# Fitting antibody loops to a small helical protein

A surface that mixes oily side chains with acidic ones poses an awkward chemical problem. A binder gains by shielding the oily parts from water, but pays for any charge or backbone group it buries without a partner. Our target, a DUF1127 domain-containing protein from Rhodobacterales, presents this mixture across its helices and loops.

The target sequence is: MTYANDIRSAAPASSASFGGLFKSLAERFARYKVYRETVLELSGLTDRDLADLGMSRASINAVAYEAAYGK

The starting binder is an antibody Fv, with heavy and light variable domains: VH: DVKLVESGGGLVKLGGSLKLSCAASGFKIRFLHMSWVRQTPEKRLELVATIIAFVDDTYHPDTMKGRFTISRDNAKNTLYLQMSSLKSEDTALYYCARQLNNNVPALAYWGQGTTLTVSS VL: DVVMTQTPLSLPVSLGDPASISCRSSQSLLDSNGDTQLHWYLQKPGQSPKLLIYKASNRASGVPDKFSGSGSGTDFTLKISRVEAEDQGVYFCSQSLDLSITFGGGTKLEIK

This is the structural model for those sequences.
């Protein structure tokens, strides 16, 4: 296992590449969980509650996507 | 039914710290931008901080950075303002406020305010 | 920061007369969606600010139609068609571009 010597090249240490892949997958799952939870939370609101927030039932997925993946 | 109730104000010495709270009801605090706005003794209104709907990102005007931290607890439906290194110019009435809705950033709902007095 | 300048600072008005308050911004308040991010608030004595007008010309819920907002770009006006005693207080304009929120210095409206 080599340190920093591989800064410009593809990471030859499979454990470093593998650890980066795991972190990326973990972040993707965390983002998806936020998305799912936001969809569930907004879906439980009445149409009037959504309208009061400036949303519609049709906009829930777009709002949840922005919350999870925007920024 | 939207209601905002601030608390935690008081008298604090120069350089001290204080945490303000805003209890929200009638909506989920996570769903909308929430702000702290203060009113000085000269009656000027100044944004202190905003926390962004659905995410943990915050905005602070440059004059407020480093000393004030906005946060929220979604489970308690409560907004916070942590203030530190307080100065005499921080003496003000502090309001909790919420945007009208997701599409309109105008501050449509305000609490009654809580007073911070910074003494020398 | 966007600077908001209100005139006049003090506005004494006879009961029943119209009133007009001006607000100027240091840059255009037109956002990328075509919305003008200019808002008006009234703070009555001893009360919190109350939203009157949002996005230059839209009355907030429960606001009487004697209040109207107009203007675009950098120059805005709030008009009150007939001033009554309950209209007394301090009027603020405010902008909300790009998460920045700044307020004008206020206009105190009083019945003379």
């Amino acid at each position: 296992m080599t340190y920093a010597n591989d800064i410009r090249s593809a990471a030859p240490a499979s454990s470093a590449s593998f650890g980066g892949l795991f972190k990326s997958l973990a972040e993707r799952f965390a983002r998806y969980k936020v998305y799912r939870e936001t969809v569930l939370e907004l879906s439980g609101l009445t149409d009037r509650d959504l309208a009061d927030l400036g949303m519609s039932r049709a906009s829930i997925n777009a709002v949840a996507y922005e919350a999870a993946y925007g920024k | 039914d939207v209601k905002l109730v601030e608390s935690g104000g008081g008298l604090v010495k120069l350089g001290g710290s204080l945490k303000l709270s805003c209890a929200a009801s009638g909506f989920k605090i996570r769903f909308l931008h929430m702000s702290w706005v203060r009113q000085t003794p000269e009656k000027r209104l100044e944004l202190v901080a905003t926390i962004i709907a659905f995410v943990d990102d915050t905005y602070h005007p440059d004059t407020m950075k480093g000393r004030f931290t906005i946060s929220r607890d979604n489970a308690k439906n409560t907004l916070y303002l942590q203030m530190s290194s307080l100065k005499s110019e921080d003496t003000a009435l502090y309001y909790c406020a919420r945007q009208l809705n997701n599409n309109v950033p105008a501050l449509a709902y305000w609490g009654q305010g809580t007073t911070l007095t910074v003494s020398s | 920061d966007v600077v908001m300048t209100q005139t006049p600072l003090s506005l004494p008005v006879s009961l029943g007369d119209p009133a007009s308050i001006s607000c100027r911004s240091s840059q255009s308040l037109l956002d990328s969606n075509g919305d003008t991010q200019l808002h008006w608030y009234l703070q009555k004595p001893g009360q919190s600010p109350k939203l009157l007008i949002y996005k230059a010309s839209n009355r907030a819920s429960g606001v009487p139609d004697k209040f109207s907002g107009s203007g675009s770009g950098t120059d805005f006006t709030l008009k009150i068609s007939r001033v009554e005693a309950e209209d007394q207080g301090v009027y603020f304009c405010s902008q909300s571009l790009d998460l920045s929120i700044t307020f004008g210095g206020g206009t105190k409206l009083e019945i003379k």

None of these binders has been made or tested, so all structures and binding effects are predictions. Numbering runs sequentially along each chain, without an antibody numbering scheme. Each step builds on the best design so far and is compared with it.

## The first heavy loop and its neighbours

Which way does binding move with L to Y at heavy position 32? Downward, in the prediction, so leucine stays. Heavy L32 rests against target L53, a natural pairing of hydrocarbons. Tyrosine's ring and hydroxyl may be hard to accommodate there, but the variant has no reliably modelled arrangement in which to check.

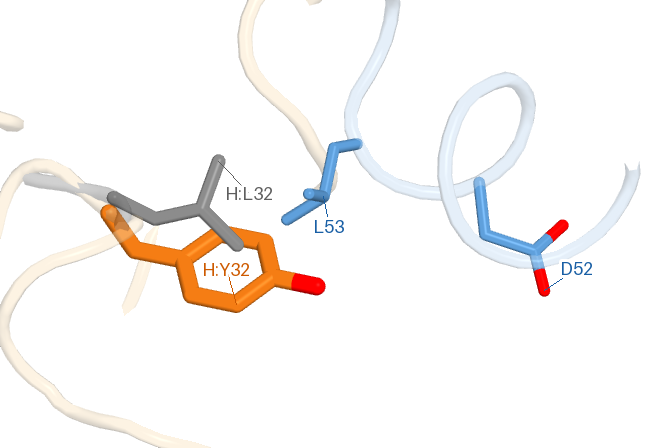
L to Y at heavy position 32 near target D52 and L53, with the old side chain gray, the new one orange and target residues blue. These views use one predicted model apiece and draw its polar contacts as dashes; only those that persist from model to model count as bonds in the text.

What is the effect of F to L at heavy position 31? Favourable: predicted binding improves, and this becomes the best design so far. Phenylalanine lies against target E41, L42, L45 and L53. Leucine keeps all but L45, while heavy F54 loses touch with target M55. Lost contacts hardly explain a gain, though a smaller, nonplanar side chain may fit more comfortably.

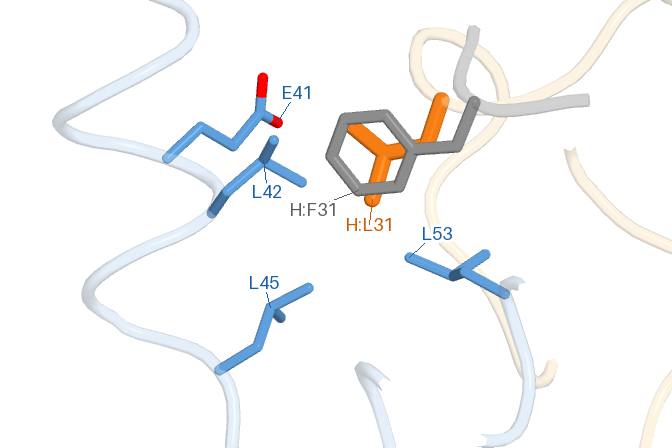
F to L at heavy position 31, with target E41, L42, L45 and L53.

Is complex formation favoured by combining L to F at heavy position 31, V to G at heavy 55 and N to I at heavy 103? It is predicted to be strongly disfavoured, and none is kept. Heavy F31 regains target L45, and heavy F54 regains target M55. However, glycine only grazes target V34, which valine covered, and isoleucine leans on target G54 without asparagine's hydrogen bond to its backbone. Any of the substitutions could contribute.

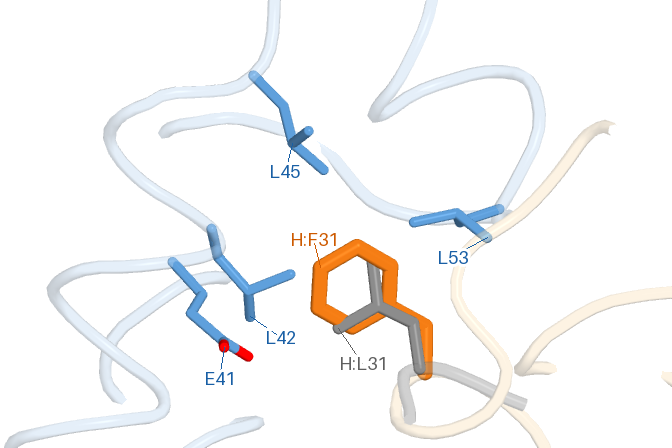
L to F at heavy position 31, beside target E41, L42, L45 and L53.

Does L to I at heavy position 32 push affinity up or down? Up, by the computation, and isoleucine is carried forward. Both isomers contact target L53, but heavy N102 now adds a hydrogen bond to that residue's backbone. Isoleucine branches closer to the main chain, which may help the neighbouring loop settle while preserving the oily contact.

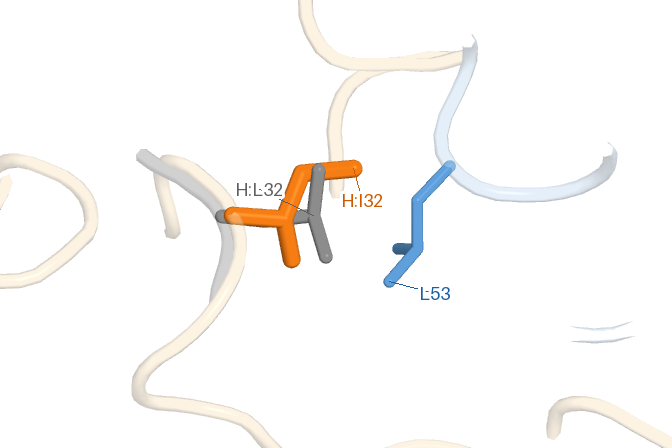
L to I at heavy position 32, next to target L53.

## The helical face

Is F to M at heavy position 54 positive, negative or null for affinity? Null, most likely: the prediction is about the same, so phenylalanine stays. Either side chain sits against target T38, V63 and A67. Flexible, nonpolar methionine covers the same patch, suggesting that an aromatic ring is optional.

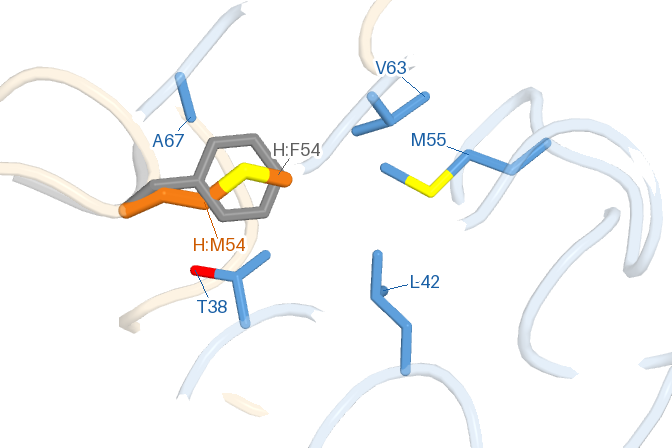
F to M at heavy position 54, among target T38, L42, M55, V63 and A67.

Does it damage binding to combine R to Y at heavy position 30, L to K at heavy 31 and I to R at heavy 32? It does: predicted binding suffers badly, and the set is dropped. Beforehand, heavy R30 forms a hydrogen bond with target T38 and a salt bridge with target E41, while heavy L31 and I32 cover target leucines. The variant cannot be placed with confidence. Removing a paired charge while putting new charges against hydrocarbon is a plausible cause.

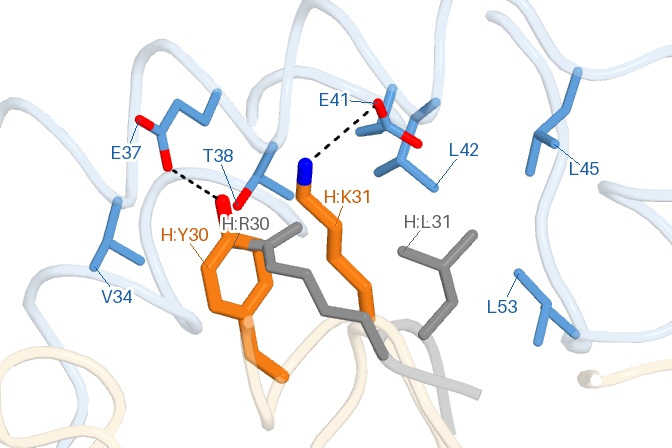
R to Y at heavy position 30 and L to K at heavy 31, with target V34, E37, T38, E41, L42, L45 and L53.

## The third heavy loop

Where does binding go with N to L at heavy position 102? Nowhere much; it is predicted to stay flat, and asparagine remains. Leucine gives up the side-chain hydrogen bond to the backbone of target L53, but still touches target M55. The bond between the two main chains also survives, which may explain the tolerance, since it needs no polar side chain.

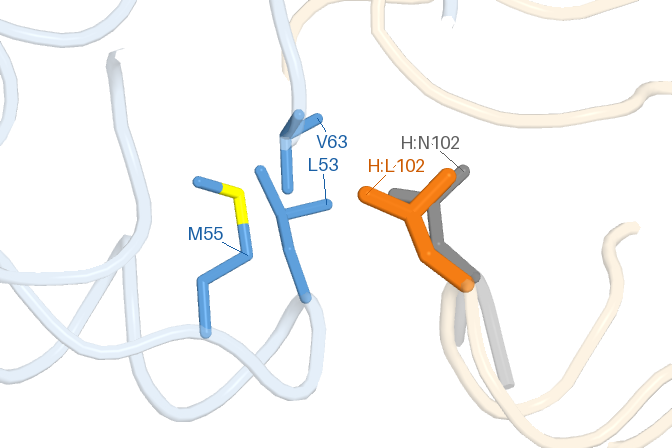
N to L at heavy position 102, with target L53, M55 and V63.

How does V to I at heavy position 104 affect binding? The effect is neutral: modelled binding is essentially unaltered, so valine stays. Neither residue makes lasting contact with the target, so the extra carbon seems to have nothing to engage.

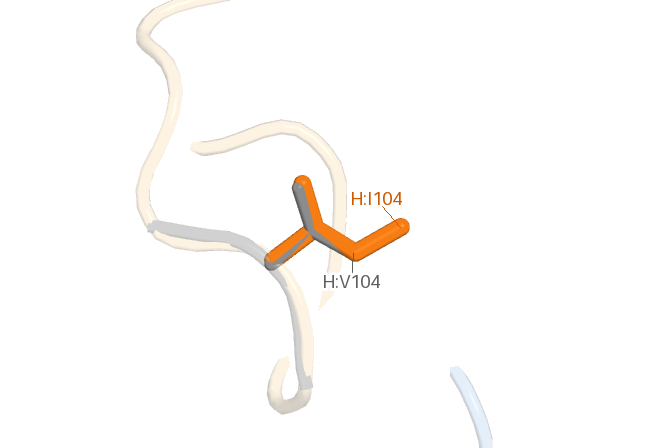
V to I at heavy position 104, with no target residue close enough to draw.

## The hydrophobic patch

Is the complex favoured or disfavoured by I to F at heavy position 32, F to L at heavy 54 and N to I at heavy 102? Heavily disfavoured in the prediction, leaving the best design so far unchanged. The original residues span target T38, L53, M55, V63 and A67, and no trustworthy pose emerges for their replacements. A ring at heavy 32 recalls the earlier tyrosine, but this step cannot separate the substitutions. All are hydrophobic, so oiliness alone appears insufficient.

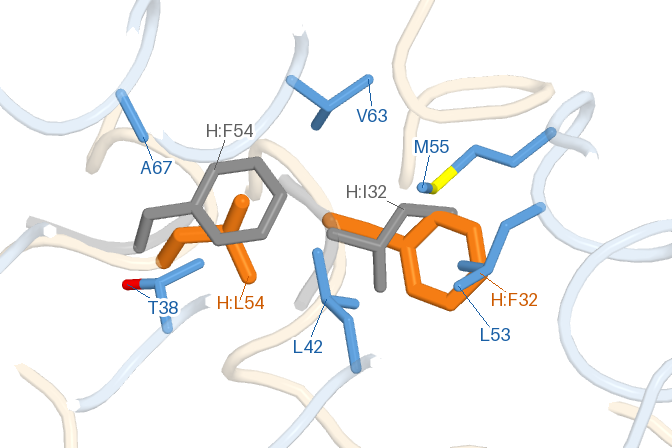
F to L at heavy position 54 and I to F at heavy 32, with target T38, L42, L53, M55, V63 and A67.

Does F to S at heavy position 54 raise or lower affinity? It sharply lowers predicted affinity, and is discarded. Where phenylalanine covers target T38, V63 and A67, small, polar serine merely brushes target V34, T38 and A67. Since methionine is tolerated, the likely requirement is enough nonpolar bulk to span this patch.

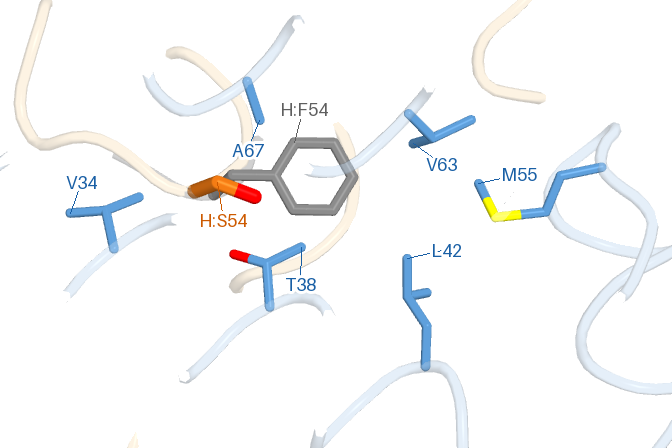
F to S at heavy position 54, with target V34, T38, L42, M55, V63 and A67.

How does L to F at heavy position 31 rate on its own? Strongly negative for computed affinity, so leucine stays. The ring keeps leucine's partners, adds target L45 and restores the contact between heavy F54 and target M55. Those additions do not explain the loss, but leucine now wins with either leucine or isoleucine at heavy 32. Touching more of the target need not mean fitting it better.

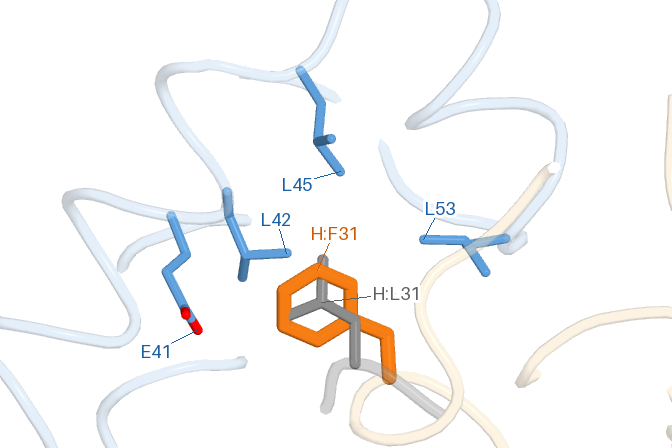
L to F at heavy position 31, against target E41, L42, L45 and L53.

## The acidic edges and the surface between them

Is binding harmed by R to N at heavy position 30, L to D at heavy 31 and R to Q at heavy 98? Yes, severely in the prediction, and all are rejected. Heavy R30 ordinarily pairs with target E41, heavy L31 meets target E41, L42 and L53, and heavy R98 skims target D52 and L53. The new contacts are too uncertain to read. Removing positive charges and adding a negative one could well repel this acidic surface.

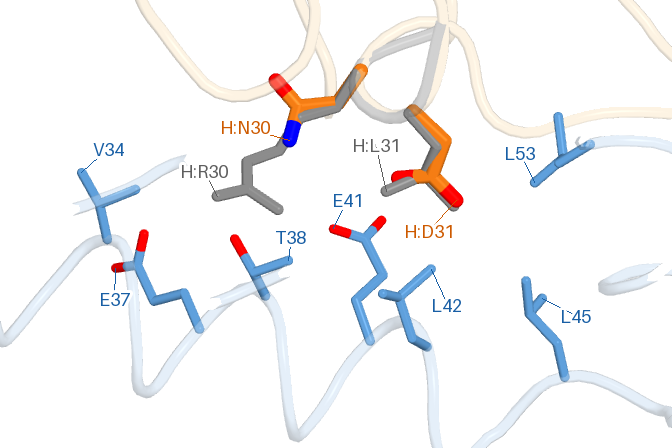
L to D at heavy position 31 and R to N at heavy 30, overlaid on the earlier design's pose, with target V34, E37, T38, E41, L42, L45 and L53.

Which direction does binding take with F to M at heavy position 54, N to L at heavy 102 and A to F at light 60? Upward, as modelled, and all are carried forward. Heavy M54 retains target T38, V63 and A67. Heavy L102 loses asparagine's side-chain hydrogen bond, keeps the main-chain one, and shifts its packing from target M55 to L53.

Light position 60, in the second light loop, has no persistent target contact before or after. Each heavy substitution is neutral alone and the light one is never tried alone, so the credit belongs to the combination, for reasons the contacts leave unclear.

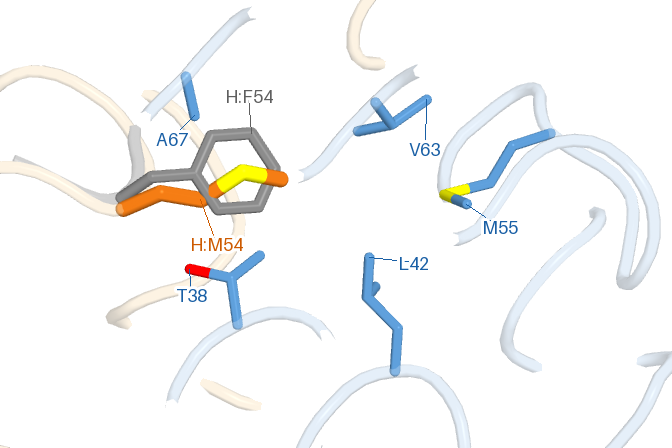
F to M at heavy position 54, beside target T38, L42, M55, V63 and A67.

What is the joint effect of R to N at heavy position 30, M to G at heavy 54 and Y to L at heavy 109? Very unfavourable: expected binding falls steeply, and the set is abandoned. It removes the arginine paired with target E41, the methionine covering target T38, V63 and A67, and a tyrosine that just reaches target D52. With no dependable structure for the variant, blaming lost charge and bulk remains an inference.

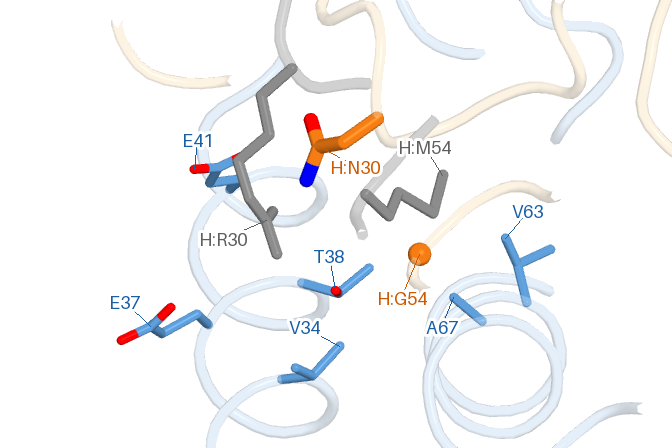
R to N at heavy position 30 and M to G at heavy 54, with target V34, E37, T38, E41, V63 and A67.

Is complex formation favoured by R to N at heavy position 30 alone? It is predicted to be disfavoured, so arginine stays. Arginine lies along target E37, hydrogen-bonds to T38 and forms a salt bridge with E41. Shorter, neutral asparagine manages only a hydrogen bond to target E41. Heavy L31, M54 and L102 pick up target L45, L42 and M55 respectively, apparently without making up for arginine's reach and charge.

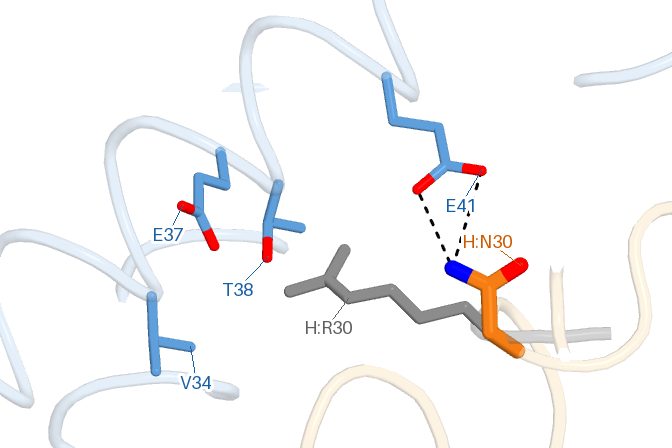
R to N at heavy position 30, with target V34, E37, T38 and E41.

## The whole interface

The best design overall carries F to L at heavy position 31, L to I at heavy 32, F to M at heavy 54, N to L at heavy 102 and A to F at light 60. It is predicted to bind far better than the start, through a confidently modelled interface.

Its sequence is: VH: DVKLVESGGGLVKLGGSLKLSCAASGFKIRLIHMSWVRQTPEKRLELVATIIAMVDDTYHPDTMKGRFTISRDNAKNTLYLQMSSLKSEDTALYYCARQLNLNVPALAYWGQGTTLTVSS VL: DVVMTQTPLSLPVSLGDPASISCRSSQSLLDSNGDTQLHWYLQKPGQSPKLLIYKASNRFSGVPDKFSGSGSGTDFTLKISRVEAEDQGVYFCSQSLDLSITFGGGTKLEIK

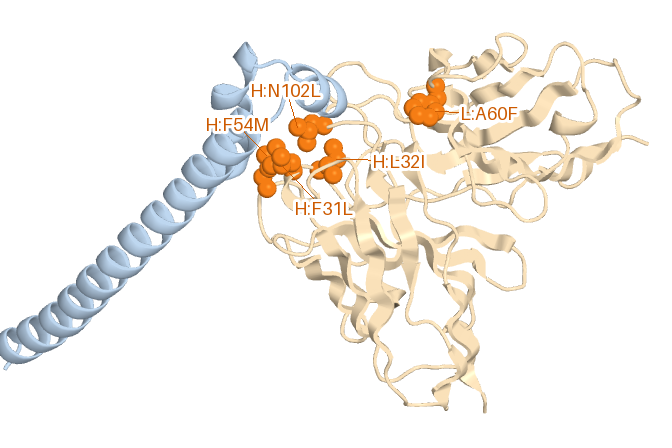
The whole final complex, with the target pale blue, the binder pale orange and side chains that differ from the start as orange spheres.

The predictions favour a well-fitted hydrophobic centre supplied by the heavy chain. That means leucine at heavy 31 against target L42 and L53, isoleucine at heavy 32 against target L53, and a large nonpolar residue, methionine or phenylalanine, at heavy 54 over target T38, V63 and A67.

At the edge, they favour a long, positive side chain at heavy 30 to meet target E41. The final model also pairs heavy R98 with target D52 and heavy N103 with the backbone of target G54, though neither is tested alone. Heavy 102 holds target L53 through its main chain and accepts asparagine or leucine.

The predictions argue against aromatic rings at heavy 31 and 32, a tiny residue at heavy 54, and a short, neutral one at heavy 30. Charges at heavy 31 and 32 also look best avoided, though that evidence comes only from combined substitutions.